The target is a DUF2622 domain-containing protein: MAQFVTRVELLNASSDDYEKLHGEMKKRFFERNISGDDGKTYTLPTATYSIDSSLPIEEVRNSAVSAAAETGKVAWVITSGSTLSWSLPIEQ

The starting binder is a nanobody (VHH) of 123 residues: QVQLVETGGGLVQAGGSLRLSCVASGGTYRLESAGWFRQAPGKERDFVAGIIWSSGTTYYQDSVKGRFTISRDNAKNTVYLQMNSLKPEDTAVYYCKALFSDIANPNDWVDVWGRGTLVTVSS

In silico complex, binder last:
């Protein structure tokens, strides 16, 4: 079980394309927030997602690539399972 | 309002099989995706399997691949988990999770969890 963070950038995309992306990522159980060790939930930056999963990192990345493909836009995708440090607002 | 009801849990011997069902009910919502998660005592809730409703695309945790199968019945708004070759380590409360969109307001999404169904696998 690991916490993964994925950032997706859609090239030449509108706000509607990003709304489509958010829905496709959510269908695949990605969240737009992240849980800290303090038990609190924080809001991630634009088009940045987290998922807690036992899947291999490549499968997590491929799931995000599949979500981005549904927008029809060229996408850049990066997934990390490494230690994170952040300055983010608590999600309300 | 939308509700998910899991059934099919129980006690089974190692090597046995169970089929879990999760029935979605309520309102003017469309099911967009569904999945099964499990929580063993003292552990965090962990992903088991998921399905994208429109495409039928499935995803599995490595430890259940080849043993568990997620499927759907569009007409009944039901997602299934067929669990074969069960092991004691599969013992957990199994939760259904689903994402719904509002038919009248398609950008309104709602995450829903079921109450869970206990699966106990004895040696």
């Amino acid at each position: 079980m690991a916490q993964f963070v994925t950032r997706v950038e859609l090239l030449n995309a509108s706000s509607d394309d990003y709304e489509k992306l958010h829905g496709e990522m959510k269908k695949r159980f990605f969240e737009r927030n992240i849980s800290g060790d303090d038990g609190k939930t924080y809001t991630l930056p634009t088009a940045t997602y987290s998922i807690d999963s036992s899947l291999p990192i490549e499968e997590v990345r491929n799931s995000a690539v599949s979500a981005a493909a549904e927008t029809g836009k060229v996408a850049w995708v990066i997934t990390s399972g490494s230690t994170l440090s952040w300055s983010l607002p608590i999600e309300q | 309002q939308v509700q998910l009801v899991e059934t099919g849990g129980g006690l089974v011997q190692a090597g046995g099989s169970l089929r879990l069902s999760c029935v979605a009910s309520g309102g003017t919502y469309r099911l967009e995706s569904a999945g099964w998660f499990r929580q063993a005592p003292g552990k965090e809730r962990d992903f088991v399997a998921g399905i994208i409703w429109s495409s039928g695309t499935t995803y599995y945790q490595d430890s259940v691949k080849g043993r568990f199968t997620i499927s759907r019945d569009n007409a009944k708004n039901t997602v299934y988990l067929q669990m074969n070759s069960l092991k004691p380590e599969d013992t957990a409360v199994y939760y259904c999770k689903a994402l719904f969109s509002d038919i009248a307001n398609p950008n309104d999404w709602v995450d829903v969890w079921g109450r869970g169904t206990l699966v106990t696998v004895s040696s």

Numbering runs sequentially along each chain and follows no antibody scheme. The site centers on the target's helical residues G23, K26, K27 and R28 and the loop residues F29 and E31 that follow them. The binder's three CDR loops gather around this stretch, while its framework meets target F29, M1, S54 and P56.

All structures and binding outcomes here come from computation, and none is measured. Each candidate makes one replacement in the incumbent, the best design so far, and is compared with it.

What does Y59F, in the binder's CDR2, do to the starting design?

Prediction: The replacement is computed to be favorable, and this candidate becomes the incumbent. Y59 only grazes target R28, S63 and S66, whereas F59 rests against R28 and F29. Dropping the hydroxyl probably lets the ring settle onto the arginine's stalk and the neighboring aromatic ring. The gain comes although binder K97 loses its salt bridge to target E31.

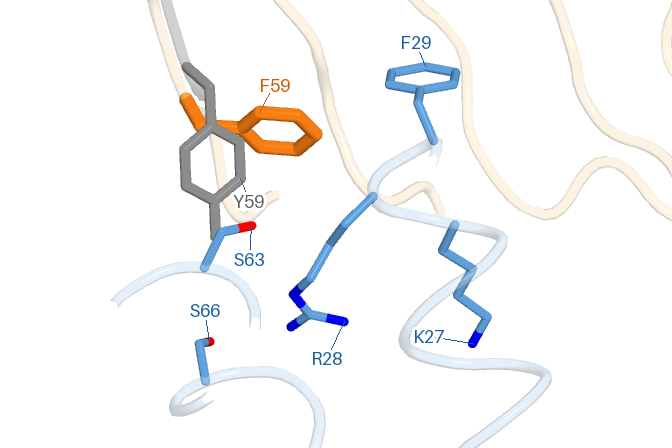
Y59F near target R28, F29, S63 and S66, with the old side chain gray, the new one orange and target residues blue. Only one of the repeated predictions is pictured each time, with dashes for its possible hydrogen bonds; the discussion ignores those that don't recur across predictions.

How does I52W, also in CDR2, fare?

Prediction: It is computed to be strongly unfavorable. Binder I52 lies against target K27 and R28, and with tryptophan there the nanobody has no reliable placement. The indole may be too large for the space beside the helix.

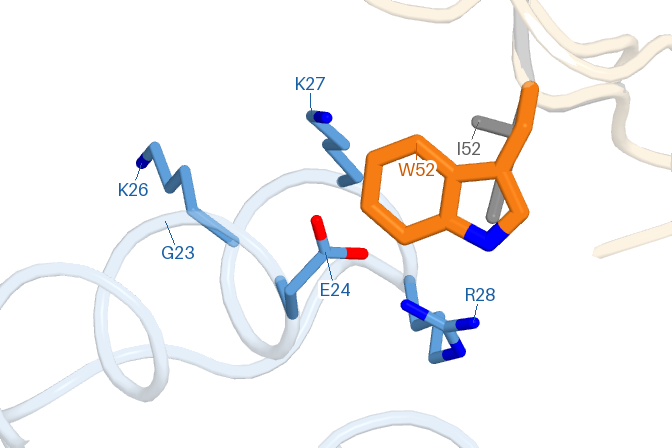
I52W laid onto the incumbent's pose, near target G23, E24, K26, K27 and R28.

What follows from E32Y in CDR1?

Prediction: A strongly unfavorable result is computed. Binder E32 lies along target K27 and forms a salt bridge with it, while the candidate yields no trustworthy complex. Tyrosine removes the negative charge and adds bulk, and either change could be responsible.

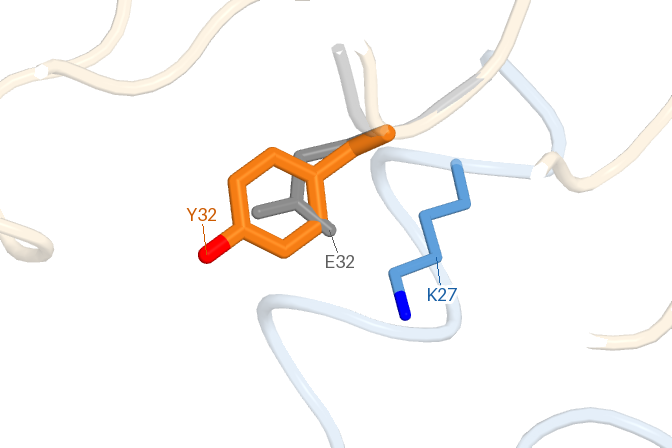
E32Y laid onto the incumbent's pose, beside target K27.

What is the effect of W109A in CDR3?

Prediction: This candidate is computed to be highly unfavorable. Binder W109 covers target G23, K26 and K27, and with alanine the binding arrangement becomes uncertain. A glycine leaves an open patch on a helix, which a broad ring can plausibly cover and a methyl group cannot.

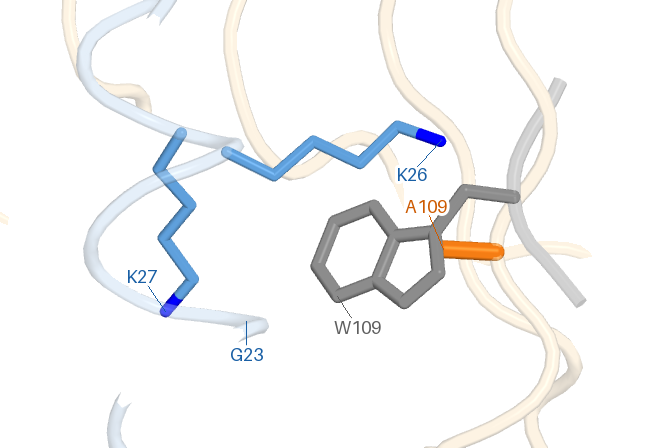
W109A opposite target G23, K26 and K27.

How does L99W, in CDR3, compare with the incumbent?

Prediction: It is computed to be unfavorable by a wide margin. Binder L99 contacts target K26 and F29, but no dependable pose emerges for W99. Crowding near the end of the helix is a likely cause.

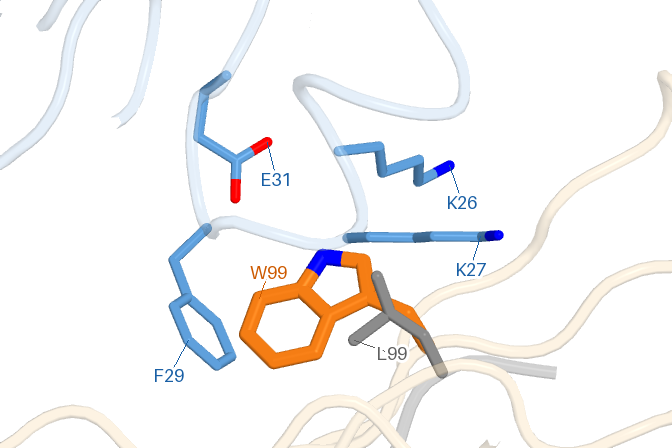
L99W with target K26, K27, F29 and E31.

What happens with S33E in CDR1?

Prediction: The computed effect is strongly unfavorable. Binder S33 sits against target K27 and hydrogen-bonds to its backbone, and the glutamate candidate cannot be placed with confidence. An acid might seem suited to a lysine, but this close approach to the main chain probably calls for a small hydrogen-bonding group.

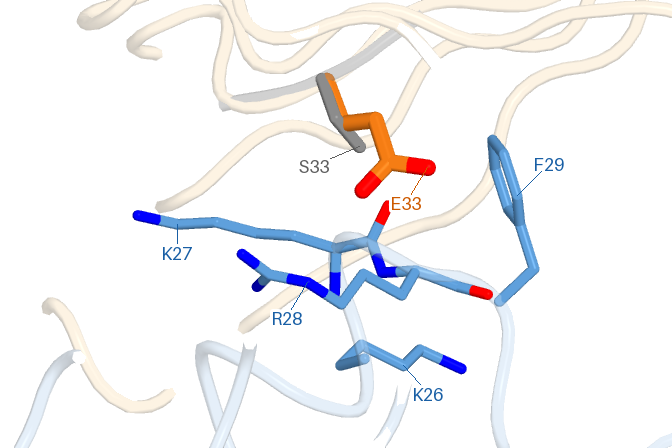
S33E laid onto the incumbent's pose, near target K26, K27, R28 and F29.

What does S54L do in the binder's CDR2?

Prediction: It is computed to be unfavorable. Binder S54 brushes target K27, whereas leucine keeps no consistent contact. Binder F37 and L99 also lose their packing against target F29, which suggests that a change at the rim can shift the center of the interface.

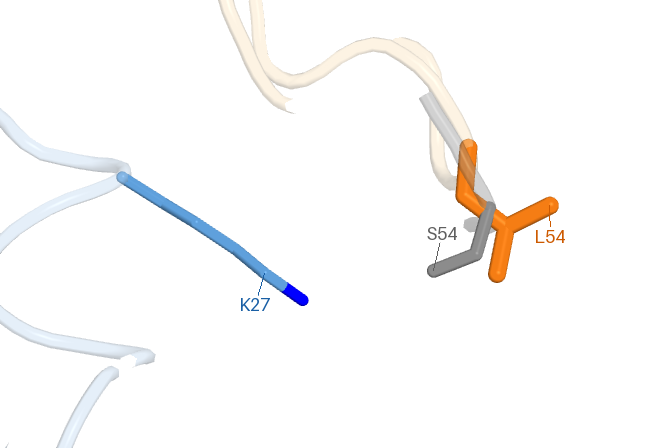
Binder S54L near target K27.

How does I52H fare in CDR2?

Prediction: Histidine is computed to be very unfavorable. In place of isoleucine's packing against target K27 and R28, there is no convincing bound arrangement. Histidine is much smaller than tryptophan, so bulk alone hardly explains both results, and the position seems to prefer a nonpolar, aliphatic shape.

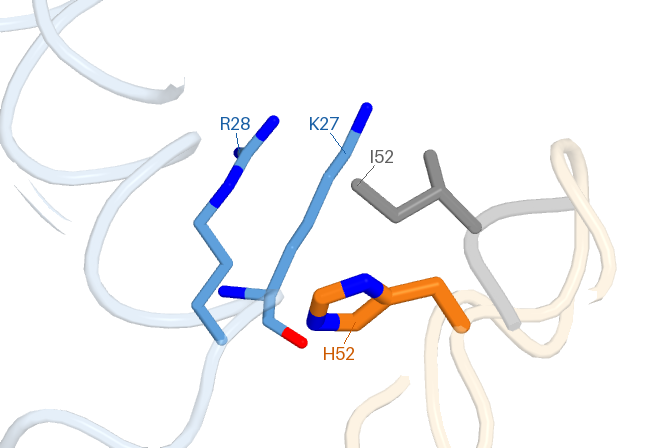
I52H beside target K27 and R28.

What comes of L99N in CDR3?

Prediction: It is computed to be strongly favorable, and the incumbent now carries Y59F+L99N. Leucine touches target K26 and F29. Asparagine gives up F29 but stays against K26 and hydrogen-bonds to its backbone. Backbone carbonyls at the end of a helix often lack partners, so a short amide may fit particularly well.

Elsewhere, binder K97 regains its salt bridge to target E31, binder Q61 meets target S54, and binder N107 meets target E19. Part of the benefit may therefore come from better seating of the whole nanobody.

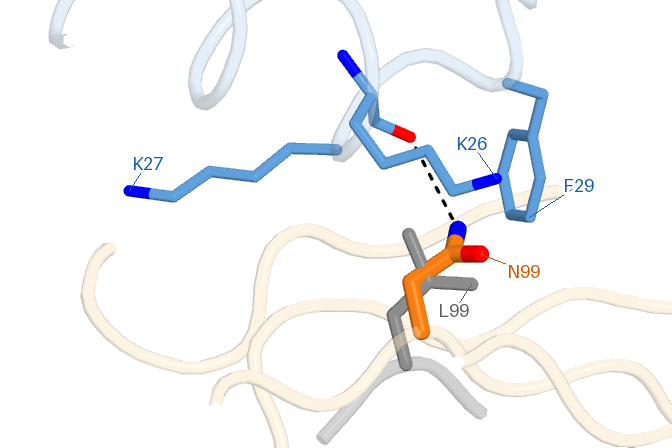
L99N with target K26, K27 and F29.

What is the outcome of E32D in CDR1?

Prediction: The replacement is computed to be highly unfavorable. Glutamate packs and pairs with target K27, while aspartate leaves the complex without a reliable model. Since the charge is unchanged, reach or packing seems to matter: aspartate is one methylene shorter.

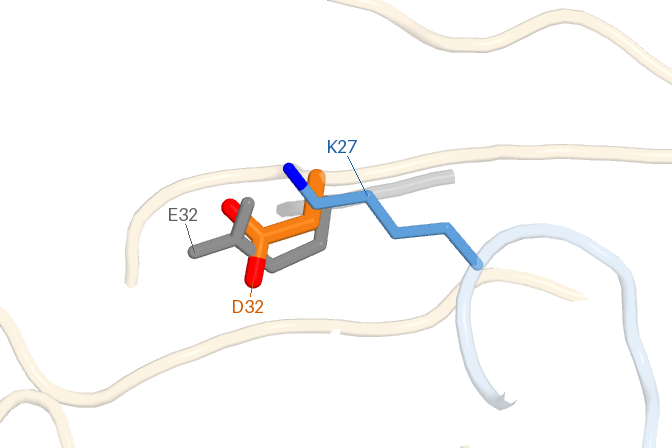
E32D beside target K27.

How does the design respond to G35L in CDR1?

Prediction: The response is computed to be strongly unfavorable. Binder G35 makes only glancing contact with target F29, and the leucine candidate finds no credible pose. A side chain here may take space that F29 needs, or disturb the nanobody's own packing.

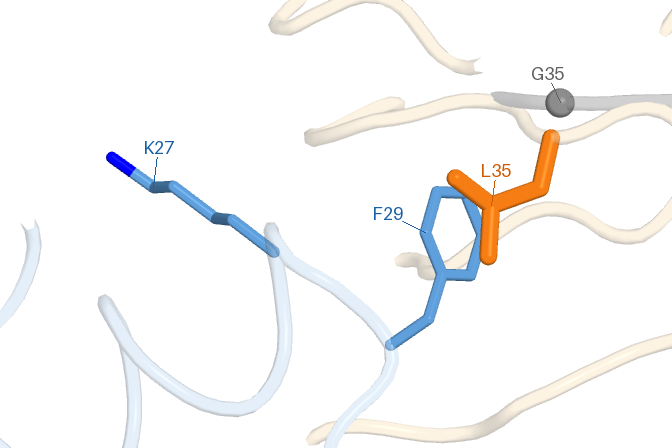
G35L laid onto the incumbent's pose, near target K27 and F29.

What does N107R do in CDR3?

Prediction: Arginine is computed to be favorable, making Y59F+L99N+N107R the incumbent. Like the asparagine, binder R107 rests on target E19, and it adds a salt bridge to target D16. A long, positive side chain appears to suit this acidic part of the helix.

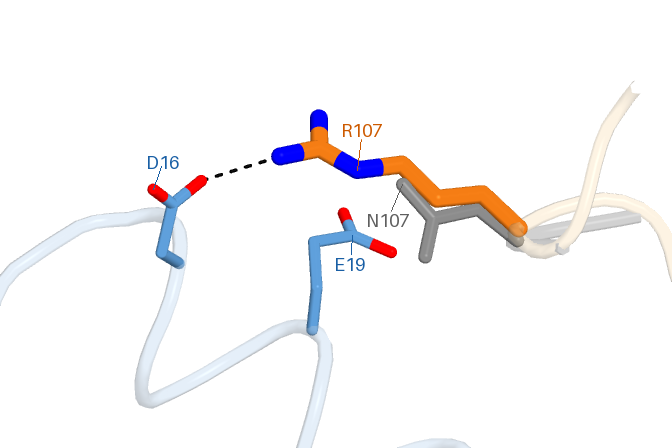
N107R with target D16 and E19.

What about G35I in CDR1?

Prediction: The computed outcome is very unfavorable. Glycine's faint contact with target F29 gives way to an uncertain pose. With leucine and isoleucine behaving alike, lack of room is the simplest inference.

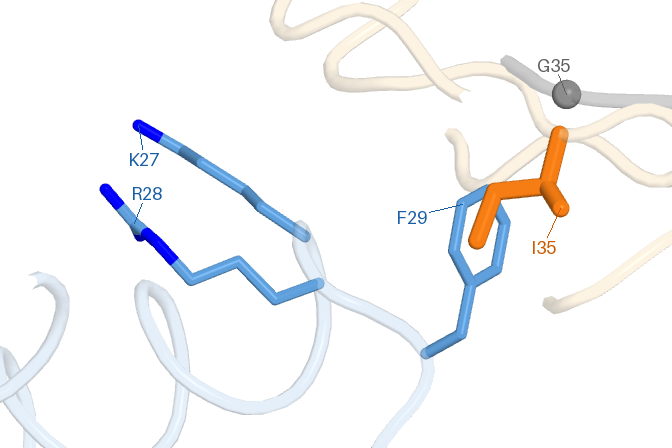
G35I laid onto the incumbent's pose, near target K27, R28 and F29.

How does S54A, in the binder's CDR2, compare?

Prediction: Alanine is computed to be unfavorable. Serine's light touch on target K27 disappears, and no stable contact replaces it. Both a small and a large nonpolar residue fall short here, hinting at a role for the hydroxyl, though the contacts do not show one.

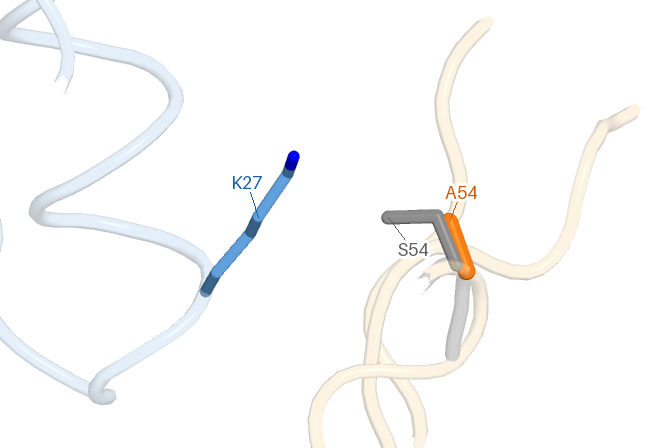
Binder S54A near target K27.

What happens when F59Y returns the starting residue to CDR2?

Prediction: The reversal is computed to be strongly unfavorable. Tyrosine hydrogen-bonds to target R28 but forfeits phenylalanine's packing against R28 and F29. The nonpolar fit is apparently worth more than the new bond, in agreement with the first candidate.

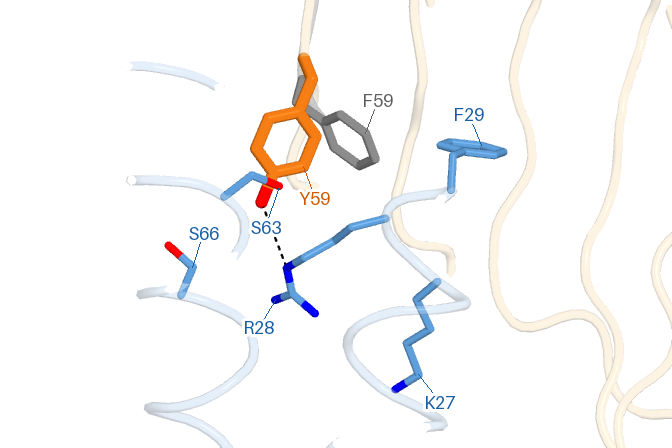
F59Y near target R28, F29, S63 and S66.

What is the effect of N99Y in CDR3?

Prediction: It is computed to be unfavorable by a large margin. Tyrosine contacts target K26 and F29 and hydrogen-bonds to E31, but asparagine's bond to the K26 backbone is gone. Binder D111 also loses its packing and salt bridge with target K26. As with tryptophan, a large ring probably disrupts this corner, even though tyrosine makes contacts of its own.

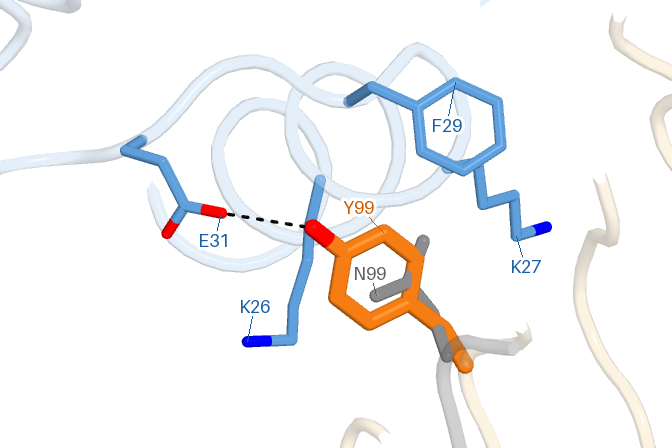
N99Y with target K26, K27, F29 and E31.

The best design overall is Y59F+L99N+N107R, computed to be far more favorable than the start, with a confidently modelled interface: QVQLVETGGGLVQAGGSLRLSCVASGGTYRLESAGWFRQAPGKERDFVAGIIWSSGTTFYQDSVKGRFTISRDNAKNTVYLQMNSLKPEDTAVYYCKANFSDIANPRDWVDVWGRGTLVTVSS

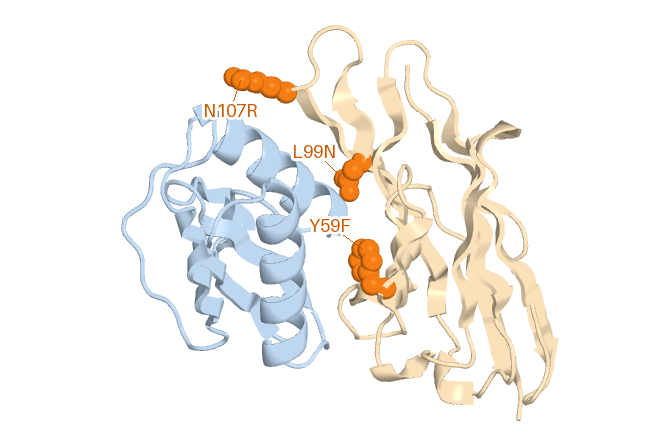
The final complex, with the target pale blue, the binder pale orange and the side chains of Y59F+L99N+N107R as orange spheres.

For this target, the predictions favor a binder that fits closely around the end of the helix. Short polar side chains, S33 and N99, hydrogen-bond to the backbone of target K27 and K26, respectively. Nonpolar residues surround them: the broad ring of W109 over target G23, K26 and K27, aliphatic I52 against K27 and R28, and hydroxyl-free F59 against R28 and F29.

Charged side chains appear to need the proper reach, with glutamate at binder position 32 beside target K27 and arginine at 107 pairing with target D16. In the final model, E32 keeps its packing but shows no salt bridge. Binder K97 and D111 pair with target E31 and K26, framework F37 and F47 meet target F29, and binder D46 hydrogen-bonds to target S54, although no candidate tests these positions.

The predictions disfavor aromatic rings at binder positions 32, 52 and 99, bulky side chains in place of G35, and nonpolar replacements for binder S54. They also argue against shortening E32, putting glutamate at 33, trimming W109 or restoring the hydroxyl at 59.